User: The target is U6 snRNA-associated Sm-like protein LSm3.

Target sequence: MGDKSNGNQERGQIAQPLDLVRLSLDERIYVKMRGDRELRGVLHAYDQHMNMILGEVEEIATIVDLDSPNPDQVQKVSRNIDMMYVRGDGVILVSPPMKA

Starting nanobody, numbered sequentially along the chain: DVQLVESGGGLVQPGGSLRLSCAASGRNISRDTMGWFRQAPGKAREFVVAIDSKGTRYDAVSLEGRFTISRDNAKNTVYLQINSLRPEDTAVYYCASNPGLFGLALGLASAYDYWGQGTLVTVSS

Predicted complex (target, then binder):
């Protein structure tokens, strides 16, 4: 099963959505979460439900201060987390960044 | 009677650096989330950077990493290192604390229980 056949293992299986995630193991990926949160981190593990273990994570949240004079202004706050479990039901999209 | 007292503000030239201090009294801040905010004339107070009791650093993304918080628990003090100063960094800088605050919502000024009086930083060419 090592046949990469231009990015597929067998005909008909190269279009499986989880192949993108499988090929991203041990790579830095981008994950858009529900709730205006974004993650960048190294994909250590995943399952068929898109539950993921990420390491070296940068998490960015978009927050709005409703008490601000300019409530349409948003701010982004970031933090770094060594290891994170991500529940698949909170995932909107996954992509590998081309340049980490 | 909890007090936070900022110091170290002043007049600096663009491209320079400045270190602000926030000395706490009346409580031990070693287990507090400590944050720095700023307010330019005529503008709303803006989040700069924070550090929680576990040492996790939280940054305002818009400030491009030019602001670094550090904590000295032995002196009950936090610091703000400001590098590559720009005229738009001119503001009154405030130190704030909350003993139980965690998570990305700590970018909200309303989340902090104790506030200092502020120290003025002026950046002019």
């Amino acid at each position: 099963m090592g046949d990469k056949s231009n990015g597929n293992q067998e005909r008909g299986q190269i279009a499986q959505p989880l192949d993108l995630v499988r090929l991203s193991l041990d790579e830095r990926i981008y994950v858009k979460m529900r709730g205006d949160r974004e993650l960048r981190g190294v994909l250590h593990a995943y399952d068929q439900h898109m539950n993921m273990i990420l390491g070296e994570v940068e998490e960015i949240a978009t927050i709005v201060d409703l008490d601000s004079p300019n409530p349409d202004q948003v701010q982004k706050v970031s933090r770094n987390i060594d290891m994170m479990y991500v529940r698949g039901d909170g995932v909107i999209l996954v992509s590998p960044p081309m340049k980490a | 009677d909890v007090q936070l007292v900022e110091s170290g503000g002043g007049l600096v030239q663009p491209g320079g650096s400045l270190r602000l201090s926030c000395a706490a009294s009346g409580r031990n801040i070693s287990r507090d989330t400590m944050g720095w905010f700023r307010q330019a004339p005529g503008k709303a107070r803006e989040f700069v950077v924070a550090i929680d009791s576990k040492g996790t650093r939280y940054d305002a993304v818009s400030l491009e990493g030019r602001f670094t918080i550090s904590r000295d628990n032995a002196k009950n003090t936090v610091y703000l290192q400001i590098n590559s100063l720009r005229p738009e960094d001119t503001a009154v800088y405030y130190c704030a604390s909350n003993p139980g605050l965690f998570g990305l919502a700590l970018g909200l000024a309303s989340a902090y229980d104790y506030w200092g009086q502020g120290t003025l930083v002026t950046v002019s060419s």

Reply: All structures and changes in binding described here are predictions, not measurements.

User: What does Y58->S do in the nanobody's CDR2?

Reply: Computed binding goes down. The tyrosine lies against target V77 and R79 and hydrogen-bonds to R79. Serine still touches R79, but loses that bond and the V77 contact. Elsewhere, binder A44 parts from target P69, and binder L104 from target E59 and R79, suggesting that the tyrosine helps seat the wider interface. The starting design remains the template.

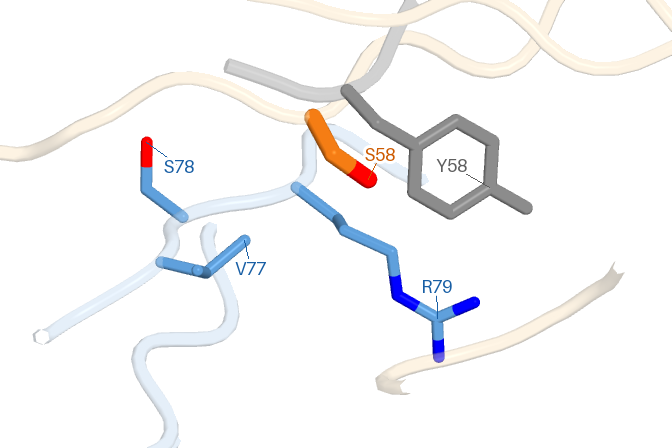
Y58->S beside target V77, S78 and R79, with the old side chain gray, the new one orange and target residues blue. Each close-up shows one of several predicted models, with close polar atoms joined by dashes; the text counts only contacts that most of the models share.

User: What about L104->F in CDR3?

Reply: Predicted binding is improved. Phenylalanine keeps the leucine's contacts with target E59, A61, V77, S78 and R79, and also reaches R37. The broad ring probably covers more of this strand surface, where small nonpolar residues sit among the hydrocarbon stems of charged ones. This mutant becomes the template.

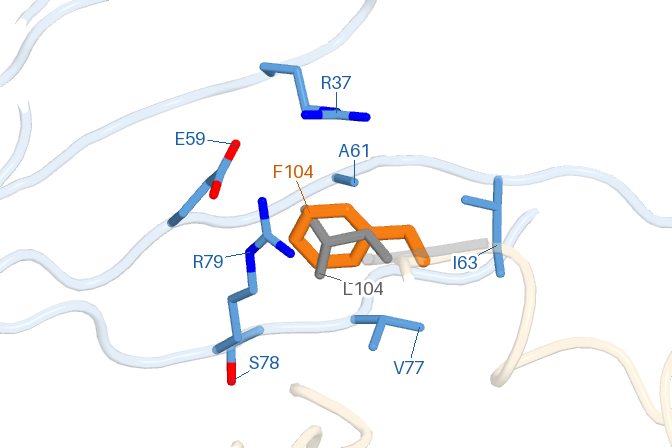
L104->F among target R37, E59, A61, V77 and R79.

User: And T56->Q in CDR2 together with G107->S in CDR3?

Reply: Computed binding goes up. Binder Q56 rests against target R79, as threonine does, and adds a hydrogen bond to the backbone of target N80, plausibly through its longer reach. Binder S107 keeps the glycine's backbone hydrogen bond to target Q75, bonds further with that residue and meets target V77. Either mutation or both could account for the gain, and both enter the template alongside F104.

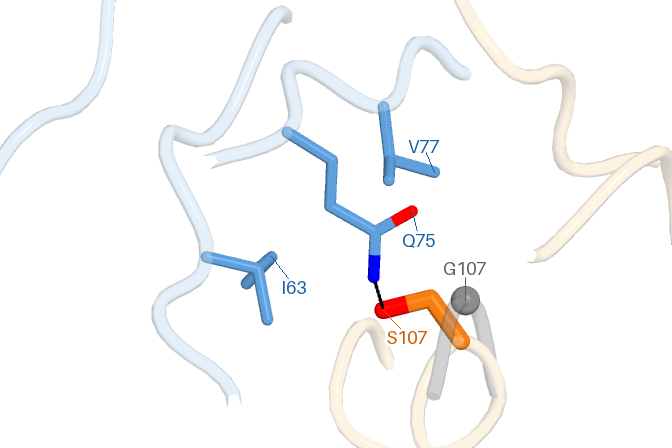
G107->S near target I63, Q75 and V77.

User: How does S110->V in CDR3 fare?

Reply: It reduces predicted binding. Serine and valine alike only graze target D67, so the contacts do not explain the loss. The template keeps S110.

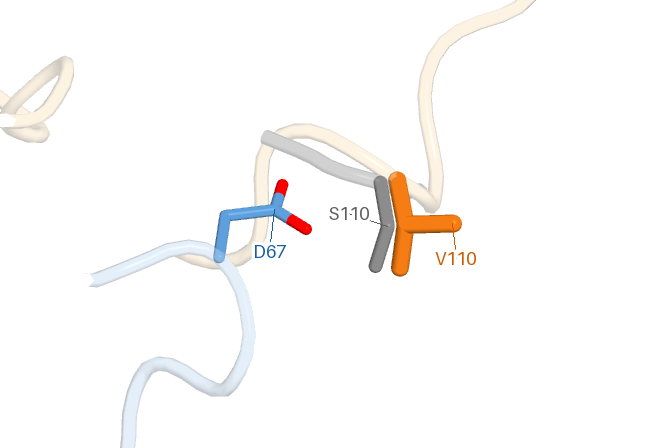
S110->V beside target D67.

User: What happens with D59->N in CDR2?

Reply: Predicted binding is essentially unchanged. Binder residue 59 forms a backbone-to-backbone hydrogen bond with target S78, and asparagine preserves it. That may be why removing the negative charge matters so little. The template retains D59.

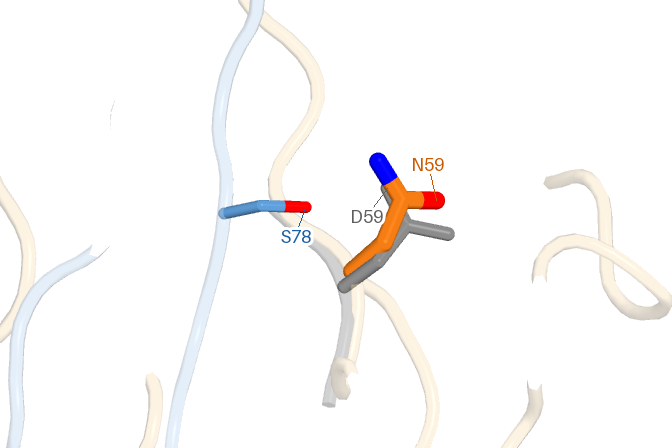
D59->N beside target S78.

User: What about S107->T with S110->K?

Reply: The pair lowers computed binding. Binder T107 still touches target V77 but loses the hydrogen bonds to target Q75, while binder K110 forms salt bridges with target D65 and D67. Other contacts shift too: binder F47 gains target Q75, binder F104 trades target S78 for I63, and binder V61 leaves target I60. The new charge pairs apparently cannot offset the losses, though neither mutation is seen alone. The template stays as it is.

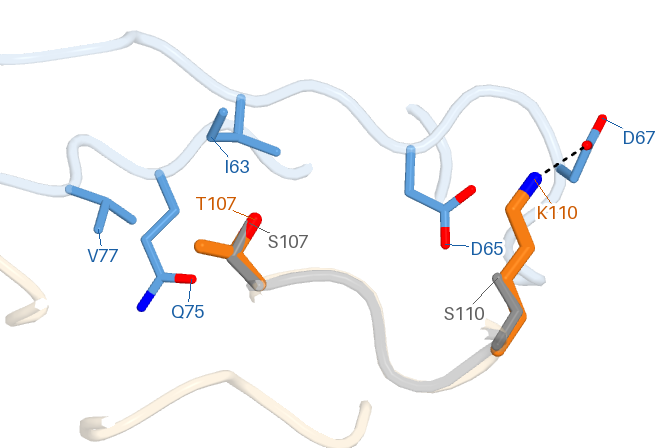
S107->T and S110->K with target I63, D65, D67, Q75 and V77.

User: And S107->H on its own?

Reply: Computed binding goes down sharply. Histidine lies against target I63 and V77 but makes none of the serine's hydrogen bonds to target Q75. Neighbouring binder L108 also loses target I63 and D65, and binder V61 loses target I60. The ring seems too bulky for this stretch of CDR3 to settle as before, and S107 stays.

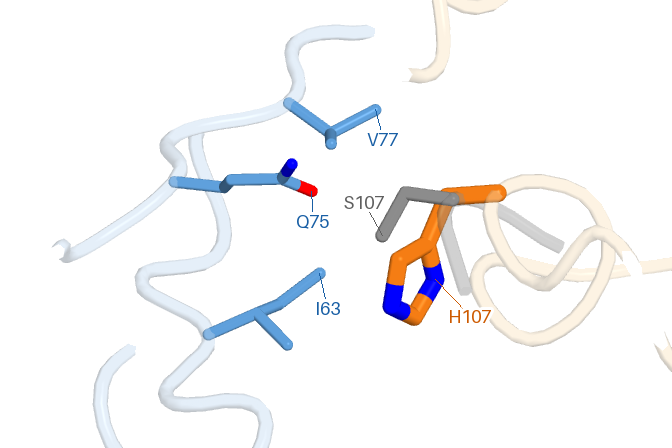
S107->H near target I63, Q75 and V77.

User: What does Y58->F do when combined with G103->S in CDR3?

Reply: Predicted binding is reduced. Phenylalanine keeps the contacts with target V77 and R79, but has no hydroxyl and loses the hydrogen bond to R79. Binder G103 only brushes target R79, and serine there finds no lasting contact. Binder F104 gains target I63, while binder S107 loses target V77. The missing hydroxyl is a plausible cause, although G103->S may contribute. Neither is kept.

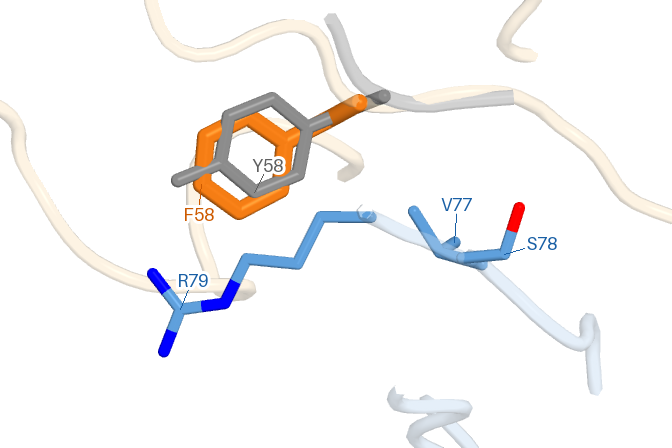
Y58->F beside target V77, S78 and R79.

User: How about Y58->I?

Reply: There is a large drop in computed binding. Isoleucine still touches target V77 and R79, but the hydrogen bond to R79 disappears, as does the contact between binder S107 and target V77. Nonpolar contact alone appears to be a poor substitute for tyrosine, which stays in the template.

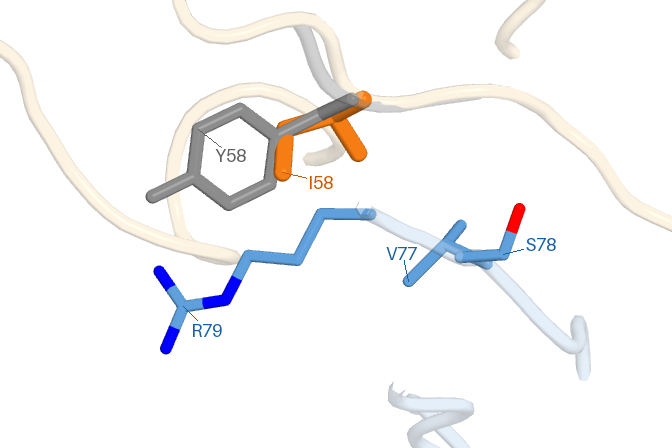
Y58->I beside target V77, S78 and R79.

User: And Y58->L with D59->R?

Reply: Predicted binding is greatly reduced. Leucine meets target V77, S78 and R79 without hydrogen-bonding to R79. Binder R59 keeps the backbone pairing with target S78, adds another hydrogen bond to it and forms a salt bridge with target E58. Binder F47 gains a backbone hydrogen bond to target Q75 as binder S107 loses its own, binder Q56 leaves target R79, and binder F104 swaps target S78 for I63. Losing the tyrosine may outweigh whatever arginine offers, and the template takes neither mutation.

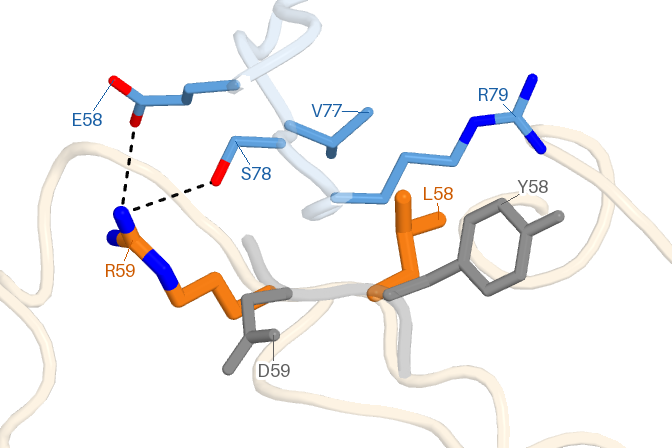
Y58->L and D59->R with target E58, V77, S78 and R79.

User: What does Y58->A do?

Reply: It sends computed binding far down. Alanine scarcely reaches target V77, S78 and R79. Nearby, binder Q56 loses target R79 and its bond to the N80 backbone, and binder S107 loses its backbone bond to target Q75. New contacts from binder F47 to target Q75 and binder F104 to target I63 do not compensate. This suggests that Y58 also supports its CDR2 neighbour, and the template is unaltered.

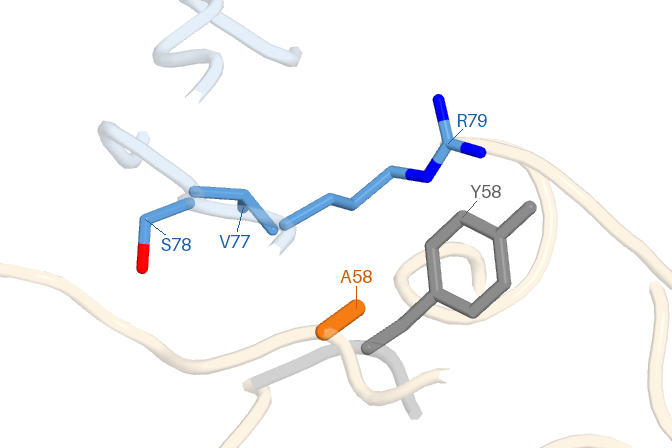
Y58->A beside target V77, S78 and R79.

User: What about Y58->Q plus F104->A?

Reply: This mutant's predicted binding is much reduced. Binder Q58 touches target R79 but lacks the tyrosine's hydrogen bond and its contact with target V77. Binder A104 makes no stable contact with the patch that phenylalanine covers, presumably because a methyl group is too short. Binder Q56 also loses target R79 and N80, and binder S107 loses target V77. The loss cannot be divided between the mutations, and both aromatic residues stay.

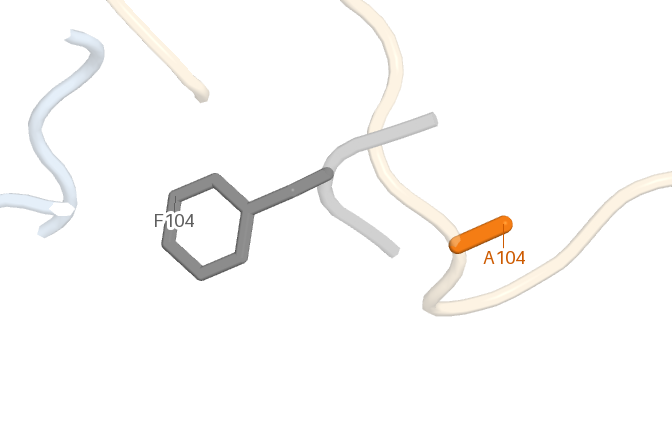
F104->A, with the old binder laid onto the new pose and no target residue close enough to be drawn.

User: And D59->R with F104->M?

Reply: Computed binding goes down steeply. In the template, binder D59 pairs with the backbone of target S78, and binder F104 spans the patch around target A61 and V77. The mutant cannot be placed reliably on the target, so there are no new contacts to explain the result. It is not carried forward.

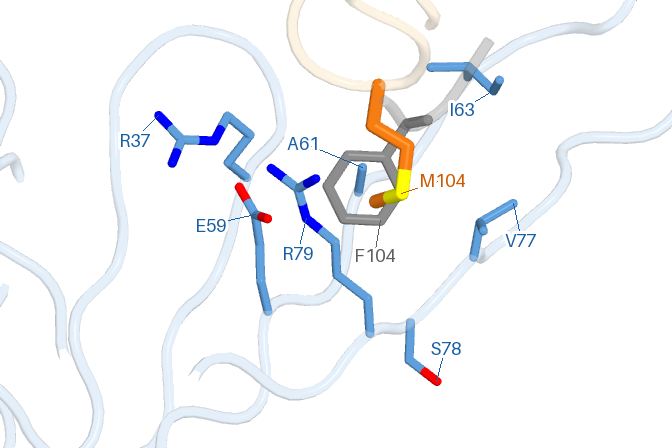
F104->M with target R37, E59, A61, V77 and R79.

User: How does D59->W with G103->W fare?

Reply: Predicted binding is strongly reduced. Binder W59 keeps the backbone bond to target S78 and lies along S78, R79 and N80. Binder W103 reaches target R37 and A61, while binder F104 loses those same residues and target E59. The tryptophan at 103 may be displacing a better-fitting neighbour, although its effect is not isolated. Neither mutation joins the template.

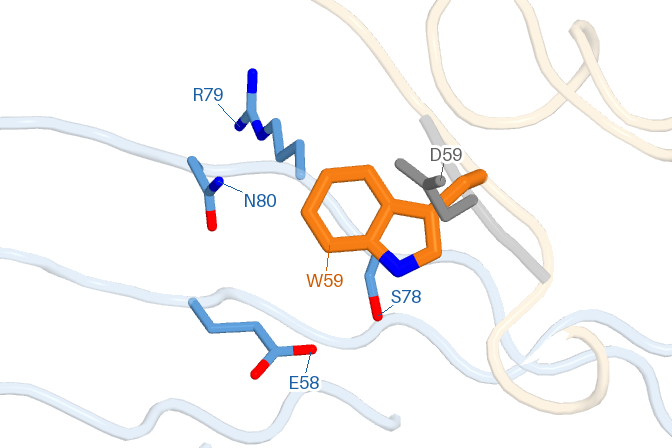
D59->W near target E58, S78, R79 and N80.

User: What about Y58->R with D59->N?

Reply: Computed binding goes down by a wide margin. Binder R58 touches target V77 and R79, but loses the hydrogen bond and puts a positive charge close to that of R79. Binder N59 keeps the backbone bond to target S78. Since D59->N alone changes little, the arginine is the likely cause. The template keeps Y58 and D59.

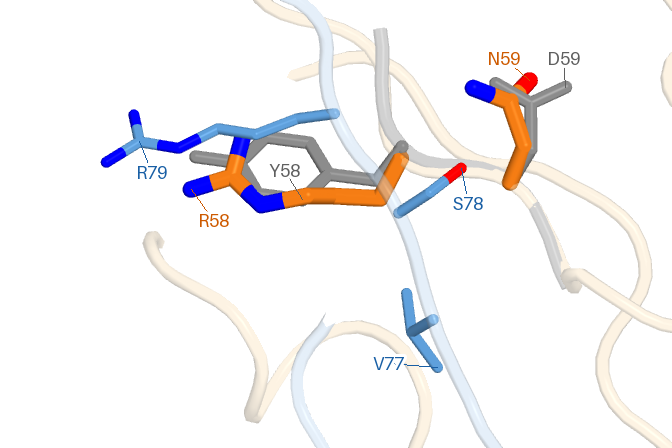
Y58->R and D59->N beside target V77, S78 and R79.

User: And S107->R?

Reply: Predicted binding is heavily reduced. Like histidine, arginine contacts target I63 and V77 and forfeits the hydrogen bonds to target Q75. Binder L108 loses target I63, and binder V61 loses target I60. A large side chain again appears to crowd this site, so S107 stays.

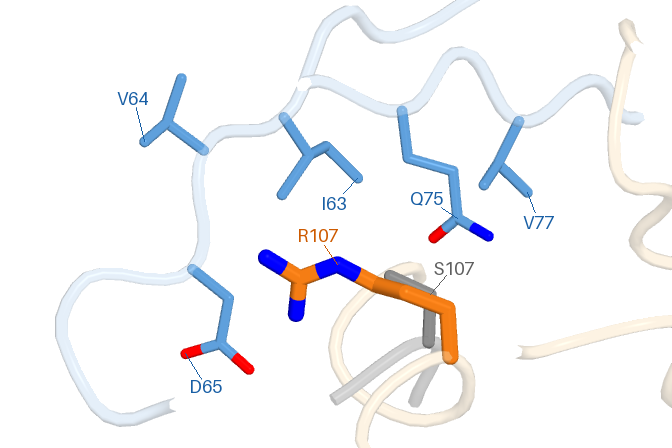
S107->R near target I63, V64, D65, Q75 and V77.

User: Which design is best overall?

Reply: It is the template carrying T56->Q, L104->F and G107->S. Its predicted binding is greatly improved over the start, and its interface is modelled with confidence.

Final sequence: DVQLVESGGGLVQPGGSLRLSCAASGRNISRDTMGWFRQAPGKAREFVVAIDSKGQRYDAVSLEGRFTISRDNAKNTVYLQINSLRPEDTAVYYCASNPGLFGFALSLASAYDYWGQGTLVTVSS

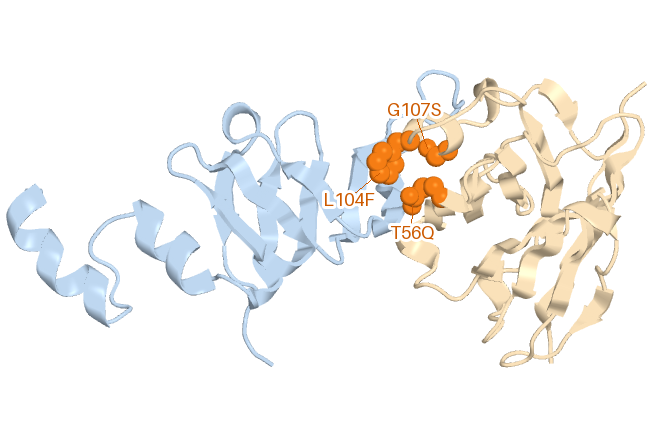
The whole final complex, with the target pale blue, the binder pale orange and side chains that differ from the start as orange spheres.

User: What does this target want from a binder?

Reply: The predictions favor a binder that follows the target strand from Q75 to N80. Binder D59 and V61 pair with the backbone of target S78 and K76, respectively, and either aspartate or asparagine serves at binder position 59. Around this core, binder F47 meets target V77, binder L108 meets target I63 and D65, and binder A44 meets target P69.

Among the binder's side chains, they favor tyrosine at 58, which both covers and hydrogen-bonds to target R79, and phenylalanine at 104, spread over the patch that includes target R37, A61 and V77. Glutamine at 56 and serine at 107 are favored as a pair, offering hydrogen bonds to target N80 and Q75.

They argue against replacing binder Y58, placing bulky residues at 107 or putting valine at 110. Changes at 103 and replacements of F104 also fare poorly, though these are seen only alongside other mutations. Added salt bridges or extra contact surface do not improve computed binding in the mutants that give up the existing hydrogen bonds or aromatic contacts.